# Mutating a minibinder against a Bacillota hydrolase

The target is a hydrolase from Bacillota.

Target sequence: MADEKIVIGTETKYPLNGILTIPNETNGLFPAVVLVQGSGPSNMDEKIGNNYPFKDLAEGLSEKGIAVLRYDKRTLVYGKEMRNDTGITVKEETIEDAILAADFLRKDSRIDSNKIFIVGHSLGGMLAPRIDAEGGNFAGVIIMGGSPRKLEEIMMDQNNDVLIQLIISSYH

Starting binder: MKLIVNLLDPEDFKKAREKDENGKTGIERIYEAVARAIKGYDDDDDDDDDDVEEIIADVNFIISRLRSRR

Computed backbone of the complex, before any changes:
């Protein structure tokens, strides 16, 4: 795999550094995922102590032929600027930047624009269906450790061609 | 068409690098599951069709329960 430094949201008030991890394979377009962190400030690796779960995901998925985009969270990079705005919601914290990340992937000619997925952890998992509906337009939504509060909204969105898959993985 | 996957793994990534009895870490199981889900979405062949039908049935059951909360 190869890590490429990138920036999402370059024409917005809140550009964010990220890394696009590209598989080494040369045989066509890659499926891709956007990694979305949980609540609060978080870097692109979701670092906790000596653990870097999003970096580990990016490397593991890339070894399996899946490109991965991760980026620093807006509240980490611009927390001071955002502190004075009492109107900040999950839109500014999480949703807008995930949509910008999806847009970034759709512009990369190495990525199959029909096979872009979101992988959301915790708050990012809870918001993933909403991010999809509000502009992410993902091929699928993958939720880690979150409740998919937007499942009911997807059902109510008259769209009968949505293929819904739910995989429950067990852990000891 | 959309693929929706819920990985109900532990939310504490601190243990993601601990190996289980099969020598696999928690994070390894996560990205293997994610990769299978994405590759199964792309594959129109028989094995994926069977898995997709079971997943759809489970999701319809969950959606039915969400509606009954009202």
């Amino acid at each position: 795999m190869a890590d490429e430094k990138i920036v999402i949201g370059t024409e917005t008030k809140y550009p964010l550094n990220g890394i696009l991890t590209i598989p080494n394979e040369t045989n066509g377009l890659f499926p891709a995922v956007v990694l979305v962190q949980g609540s609060g400030p978080s870097n692109m690796d979701e670092k906790i102590g000596n653990n870097y779960p999003f970096k580990d995901l990016a490397e593991g998925l890339s070894e399996k032929g899946i490109a991965v985009l991760r980026y620093d969270k807006r509240t980490l990079v611009y927390g001071k600027e955002m502190r004075n705005d009492t109107g900040i919601t999950v839109k500014e914290e999480t949703i807008e930047d995930a949509i910008l990340a999806a847009d970034f992937l759709r512009k990369d000619s190495r990525i199959d624009s029909n096979k872009i997925f979101i992988v959301g952890h915790s708050l990012g998992g809870m918001l993933a269906p909403r991010i999809d509906a509000e502009g992410g337009n993902f091929a699928g939504v993958i939720i880690m450790g979150g409740s998919p509060r937007k499942l009911e909204e997807i059902m109510m969105d008259q769209n009968n061609d949505v293929l819904i898959q739910l995989i429950i993985s067990s852990y000891h | 068409m959309k693929l929706i996957v819920n990985l109900l793994d532990p939310e504490d990534f601190k243990k993601a690098r601990e190996k289980d009895e099969n020598g696999k870490t928690g994070i390894e199981r996560i990205y293997e599951a994610v990769a299978r889900a994405i590759k199964g979405y792309d594959d129109d062949d028989d094995d994926d069709d069977d898995d997709v039908e079971e997943i759809i049935a489970d999701v319809n059951f969950i959606i039915s329960r969400l509606r009954s909360r009202r």

All structures and binding effects here are computed, not measured, and may be mistaken.

## E21A+Y41G+I55Q

This mutant comes out level with the starting baseline in the prediction and is dropped. Loop residue Tyr41 gives up the target's Phe117 and Ala139, second-strand Ile55 gives up Gln165, and loop position 21 has no steady partner either way. Those contacts seem dispensable here.

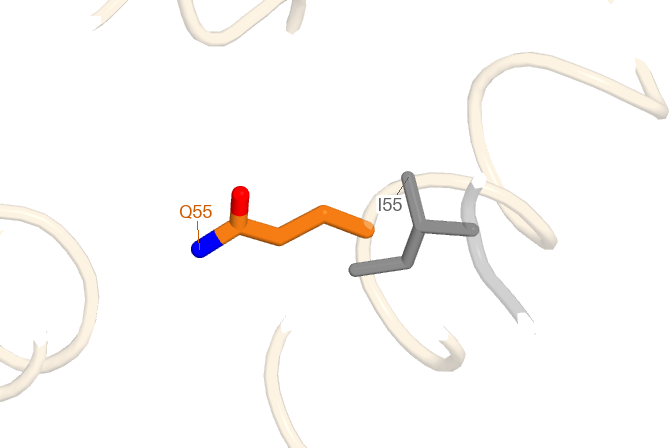
I55Q, with the old binder overlaid on the new pose and no target residue near enough to draw; close-ups show old side chains gray, new ones orange and target residues blue. Throughout, dashed lines are the polar contacts of just the one model drawn; a bond that most other predictions lack is treated as absent in the text.

## I38L

I38L comes out behind in the prediction. Ile38, on the first helix, sits against the target's Pro31, Ile66, Phe117 and Ile142; with leucine, the binder cannot be placed reliably. Both are hydrophobic and equal in size, so the patch probably prefers isoleucine's shape.

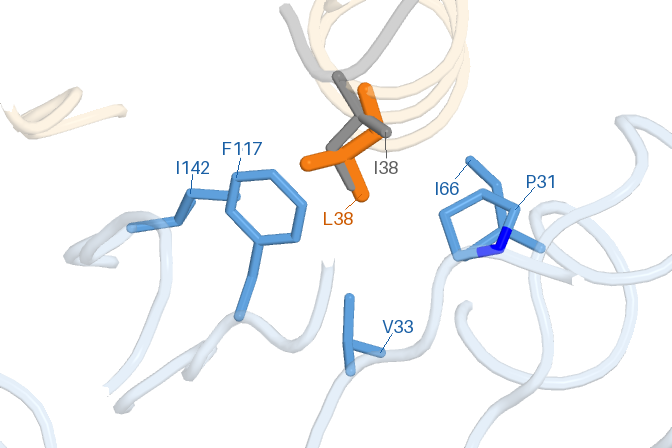
I38L beside target Pro31, Val33, Ile66, Phe117 and Ile142.

## R17D

The prediction is essentially unchanged by R17D, and the baseline stays. Loop residue Arg17 forms a salt bridge with the target's Asp56, whereas aspartate only grazes Asn51. Even a charge reversal is tolerated, suggesting the bridge contributes little at this stage.

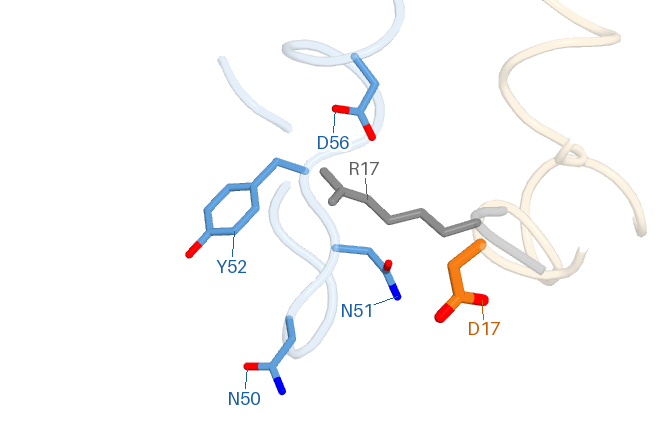
R17D near target Asn50, Asn51, Tyr52 and Asp56.

## V34N

With V34N, the binder comes out behind in the prediction. Val34, on the first helix, lies against the target's Leu61 and Ile142, and the mutant has no trustworthy pose. An amide would probably lack hydrogen-bond partners between these aliphatic side chains.

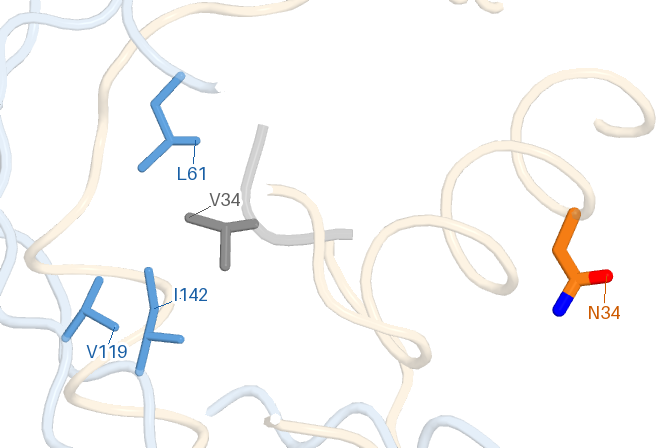
V34N, overlaid on the earlier pose, with target Leu61, Val119 and Ile142.

## K14S+G40E

This pair comes out far ahead in the prediction and becomes the baseline. Loop residue Ser14 keeps the lysine's contact with the target's Ile48 and adds a backbone hydrogen bond to Asn51, as does the binder's Arg17. Position 40, on the first helix, has no steady contact before or after. Serine may let the loop settle closer, or glutamate may steady the helix; their effects are not separated.

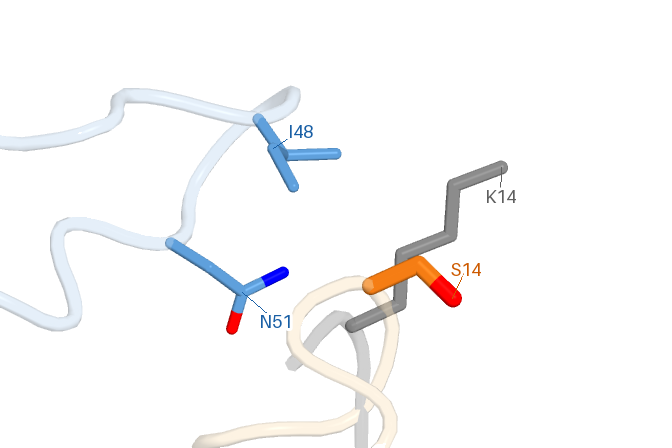
K14S with target Ile48 and Asn51.

## L3M+L7M+F13Y

These mutations come out far behind in the prediction. The pose moves, and on the first strand Met3 loses leucine's contact with the target's Gln165 and its backbone bond to Ala139. Met7 loses the backbone bond to Ile143 and only brushes Met144. In the loop, Phe13 nestles among the target's Glu46, Pro53, Phe54, His121 and Met144, but tyrosine keeps only Pro53. Its hydroxyl may not fit, though the strand changes could equally be responsible.

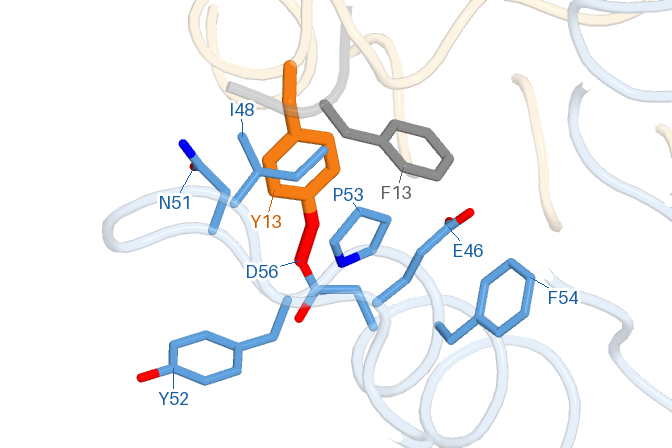
F13Y among target Glu46, Ile48, Asn51, Tyr52, Pro53, Phe54 and Asp56.

## P10A+R36L+R65Y

The mutant comes out ahead in the prediction, and all its mutations carry forward. Loop residue Pro10 skims the target's Gly145, while alanine rests on Met144, and neighboring Glu11 gains a backbone hydrogen bond to the target's His121. Removing proline's ring may free the loop to fit better. Helical positions 36 and 65 make no steady contact either way, but could contribute through the fold.

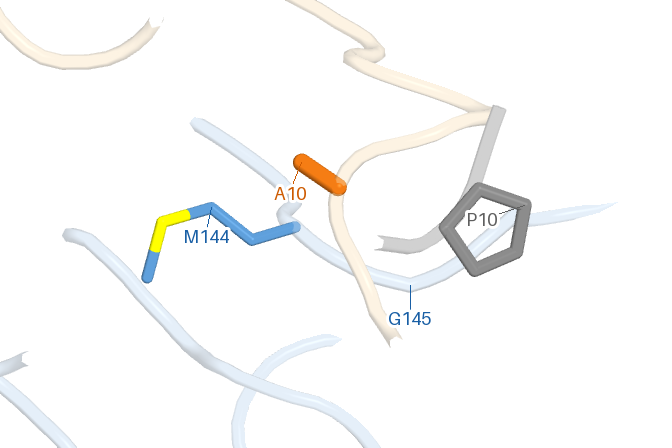
P10A beside target Met144 and Gly145.

## E11D+A16D+I30L

This combination comes out far behind in the prediction. In the loop, Glu11 hydrogen-bonds to and lies against the target's Ser122; the shorter aspartate loses that while keeping His121 and Gly145. Asp16 loses alanine's light touch on Asn51. On the first helix, Leu30 meets the target's Leu57 and Met144 more fully than isoleucine does, but the pose shifts. Lost reach at position 11 is one plausible cause.

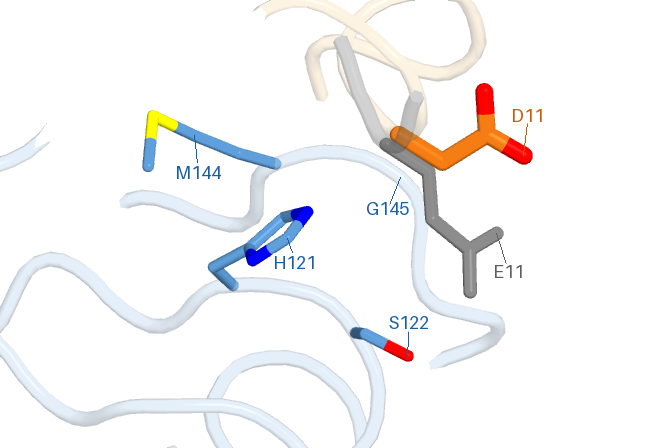
E11D with target His121, Ser122, Met144 and Gly145.

## I30L+I55M

Paired with I55M, I30L comes out behind in the prediction. Leu30 again presses more closely on the target's Leu57 and Met144, while position 55 has no steady partner with either residue. The pose shifts and the binder's Lys2 leaves the target's Ala139. Both Leu30 mutants move, so leucine may displace the helix, although it is never tested alone.

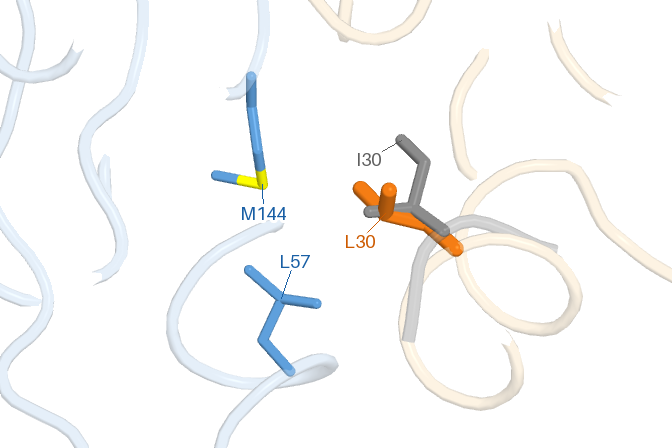
I30L against target Leu57 and Met144.

## E11M

On its own, E11M comes out behind in the prediction. Methionine loses Glu11's contacts with the target's His121, Ser122 and Gly145, and the binder's Ala10 leaves Met144. Together with the aspartate mutant, this suggests the site wants both length and a good hydrogen-bond acceptor.

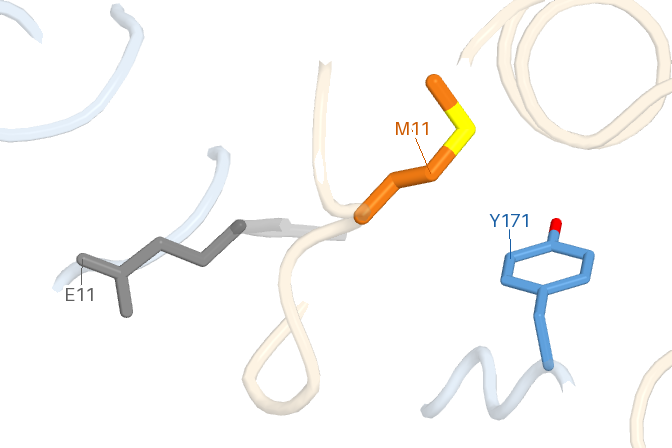
E11M, with the old binder overlaid on the new pose, and target Tyr171.

## K2H+L7W

The prediction has this first-strand pair coming out far behind. His2 hydrogen-bonds to the target's Asp132 and the Phe138 backbone, but loses lysine's salt bridge to Asp132. Trp7 adds a backbone bond to Gly145 yet loses leucine's contact with Met144, and the pose shifts. Lost charge or added bulk could each explain the result.

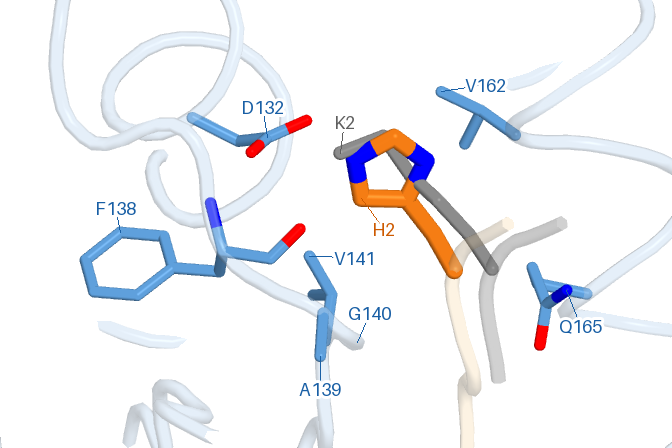
K2H near target Asp132, Phe138, Ala139, Gly140, Val141, Val162 and Gln165.

## V5K+R17T

V5K+R17T comes out far behind in the prediction. On the first strand, Lys5 keeps valine's backbone bonds to the target's Val141 and Ile143, but brings a charge beside hydrophobic Ile142. Arg17 now engages the target's Asn50, Asn51, Tyr52 and Asp56, whereas threonine only grazes Asn51, and the pose moves. Arginine may matter more than it did when aspartate was tolerated, or Lys5 may account for the loss.

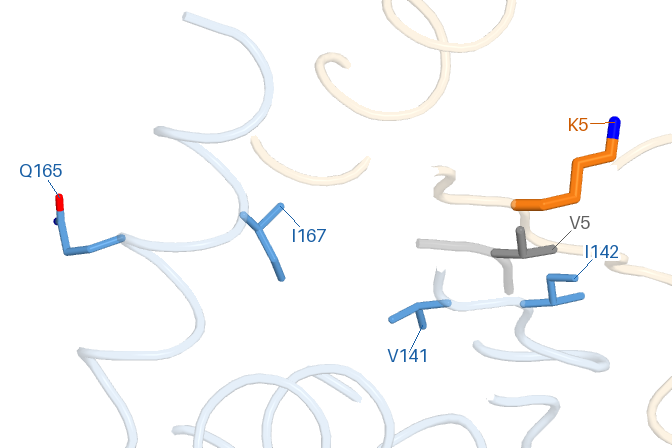
V5K with target Val141, Ile142, Gln165 and Ile167.

## V5M+Y31R

Together these come out far behind in the prediction. Met5 keeps valine's contacts and also reaches the target's Ile167. On the first helix, Tyr31 covers the target's Leu57, Gly60 and Leu61, but arginine retains only Gly60, and the binder shifts. Uncovering those leucines is a likely cost, though methionine's length may also disturb the strand.

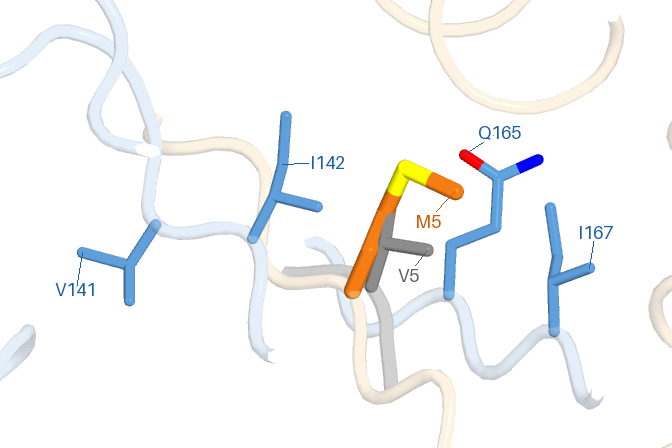
V5M beside target Val141, Ile142, Gln165 and Ile167.

## E54V

E54V comes out ahead in the prediction and becomes the baseline. Glu54, on the second strand, has no steady target contact. In the shifted pose, valine lies against the target's Leu166 and forms backbone hydrogen bonds with Gln165 and Ile167. A hydrophobic, β-branched residue favors strand geometry, which probably helps the two strands pair.

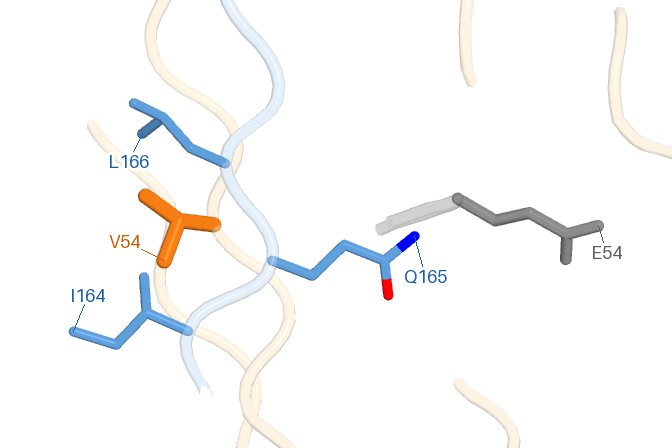
E54V, with the old binder overlaid on the new pose, and target Ile164, Gln165 and Leu166.

## K24R+A57I

In the prediction, this mutant comes out far behind. Loop position 24 has no steady partner either way, and second-strand Ile57 loses alanine's faint contact with the target's Ser169. Elsewhere, the binder's Leu7 and Lys39 lose hydrogen bonds to the backbones of the target's Gly145 and Lys64. The mutated residues' own contacts do not explain so large a drop.

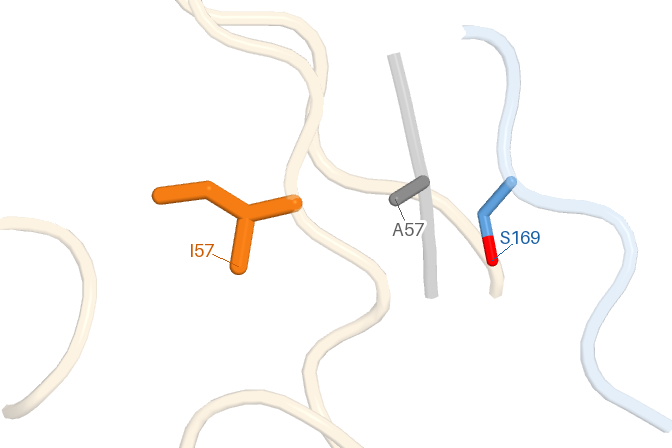
A57I near target Ser169.

## Y31Q

Y31Q comes out behind in the prediction. Glutamine keeps tyrosine's contacts with the target's Leu57 and Gly60 and adds a hydrogen bond to the Asp56 backbone, but loses Leu61 and Lys64. As with arginine, a flexible polar side chain seems a poor substitute for a broad ring lying across this helix.

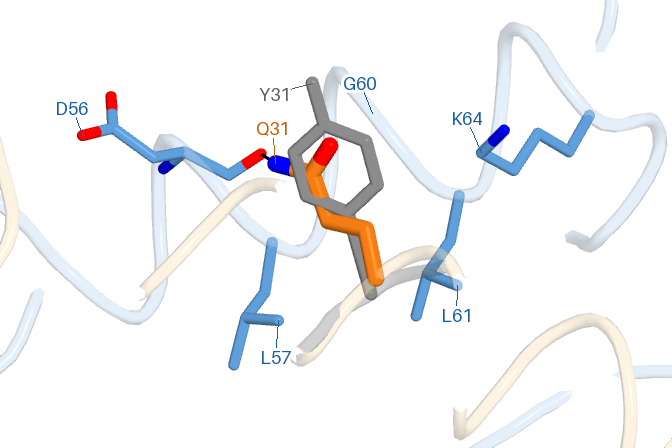
Y31Q against target Asp56, Leu57, Gly60, Leu61 and Lys64.

## The resulting binder

The best design carries P10A+K14S+R36L+G40E+E54V+R65Y. It comes out far ahead of the start in the prediction, with a confidently modelled interface.

Final binder: MKLIVNLLDAEDFSKAREKDENGKTGIERIYEAVALAIKEYDDDDDDDDDDVEVIIADVNFIISYLRSRR

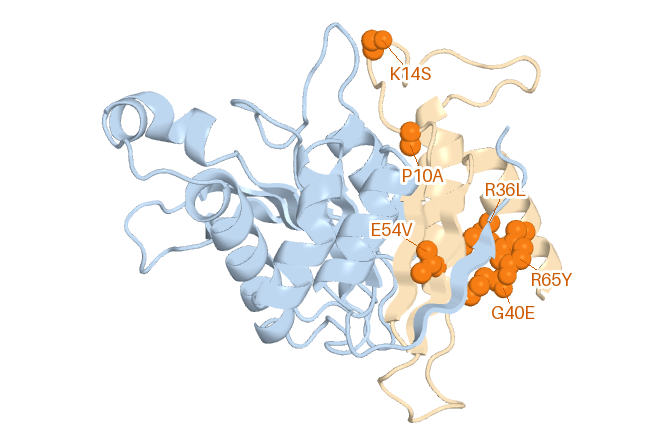
The final complex, with the target pale blue, the binder pale orange and side chains that differ from the start as orange spheres.

## What this target wants

The predictions favor strand pairing along two target segments. The binder's Leu3, Val5 and Leu7 bond to the backbone between Ala139 and Gly145, while Val52, Val54 and Ile56 pair with the stretch from Leu163 to Ile167. Valine suits position 54 better than glutamate.

On the first helix, the models favor hydrophobic side chains of particular shapes: aromatic Tyr31 over the target's Leu57 and Leu61, compact Val34 against Leu61 and Ile142, and β-branched Ile38 by Phe117. In the loop, they favor Glu11 reaching the target's Ser122. Support for Lys2 at the target's Asp132, Phe13 by Pro53, and small residues at binder positions 10 and 14 comes only from combined mutations.

The predictions argue against polar replacements at binder positions 31 and 34, leucine at 38 and methionine at 11. Longer or bulkier residues at 5, 7 and 57, and leucine at 30, also warrant caution, though none is tested alone.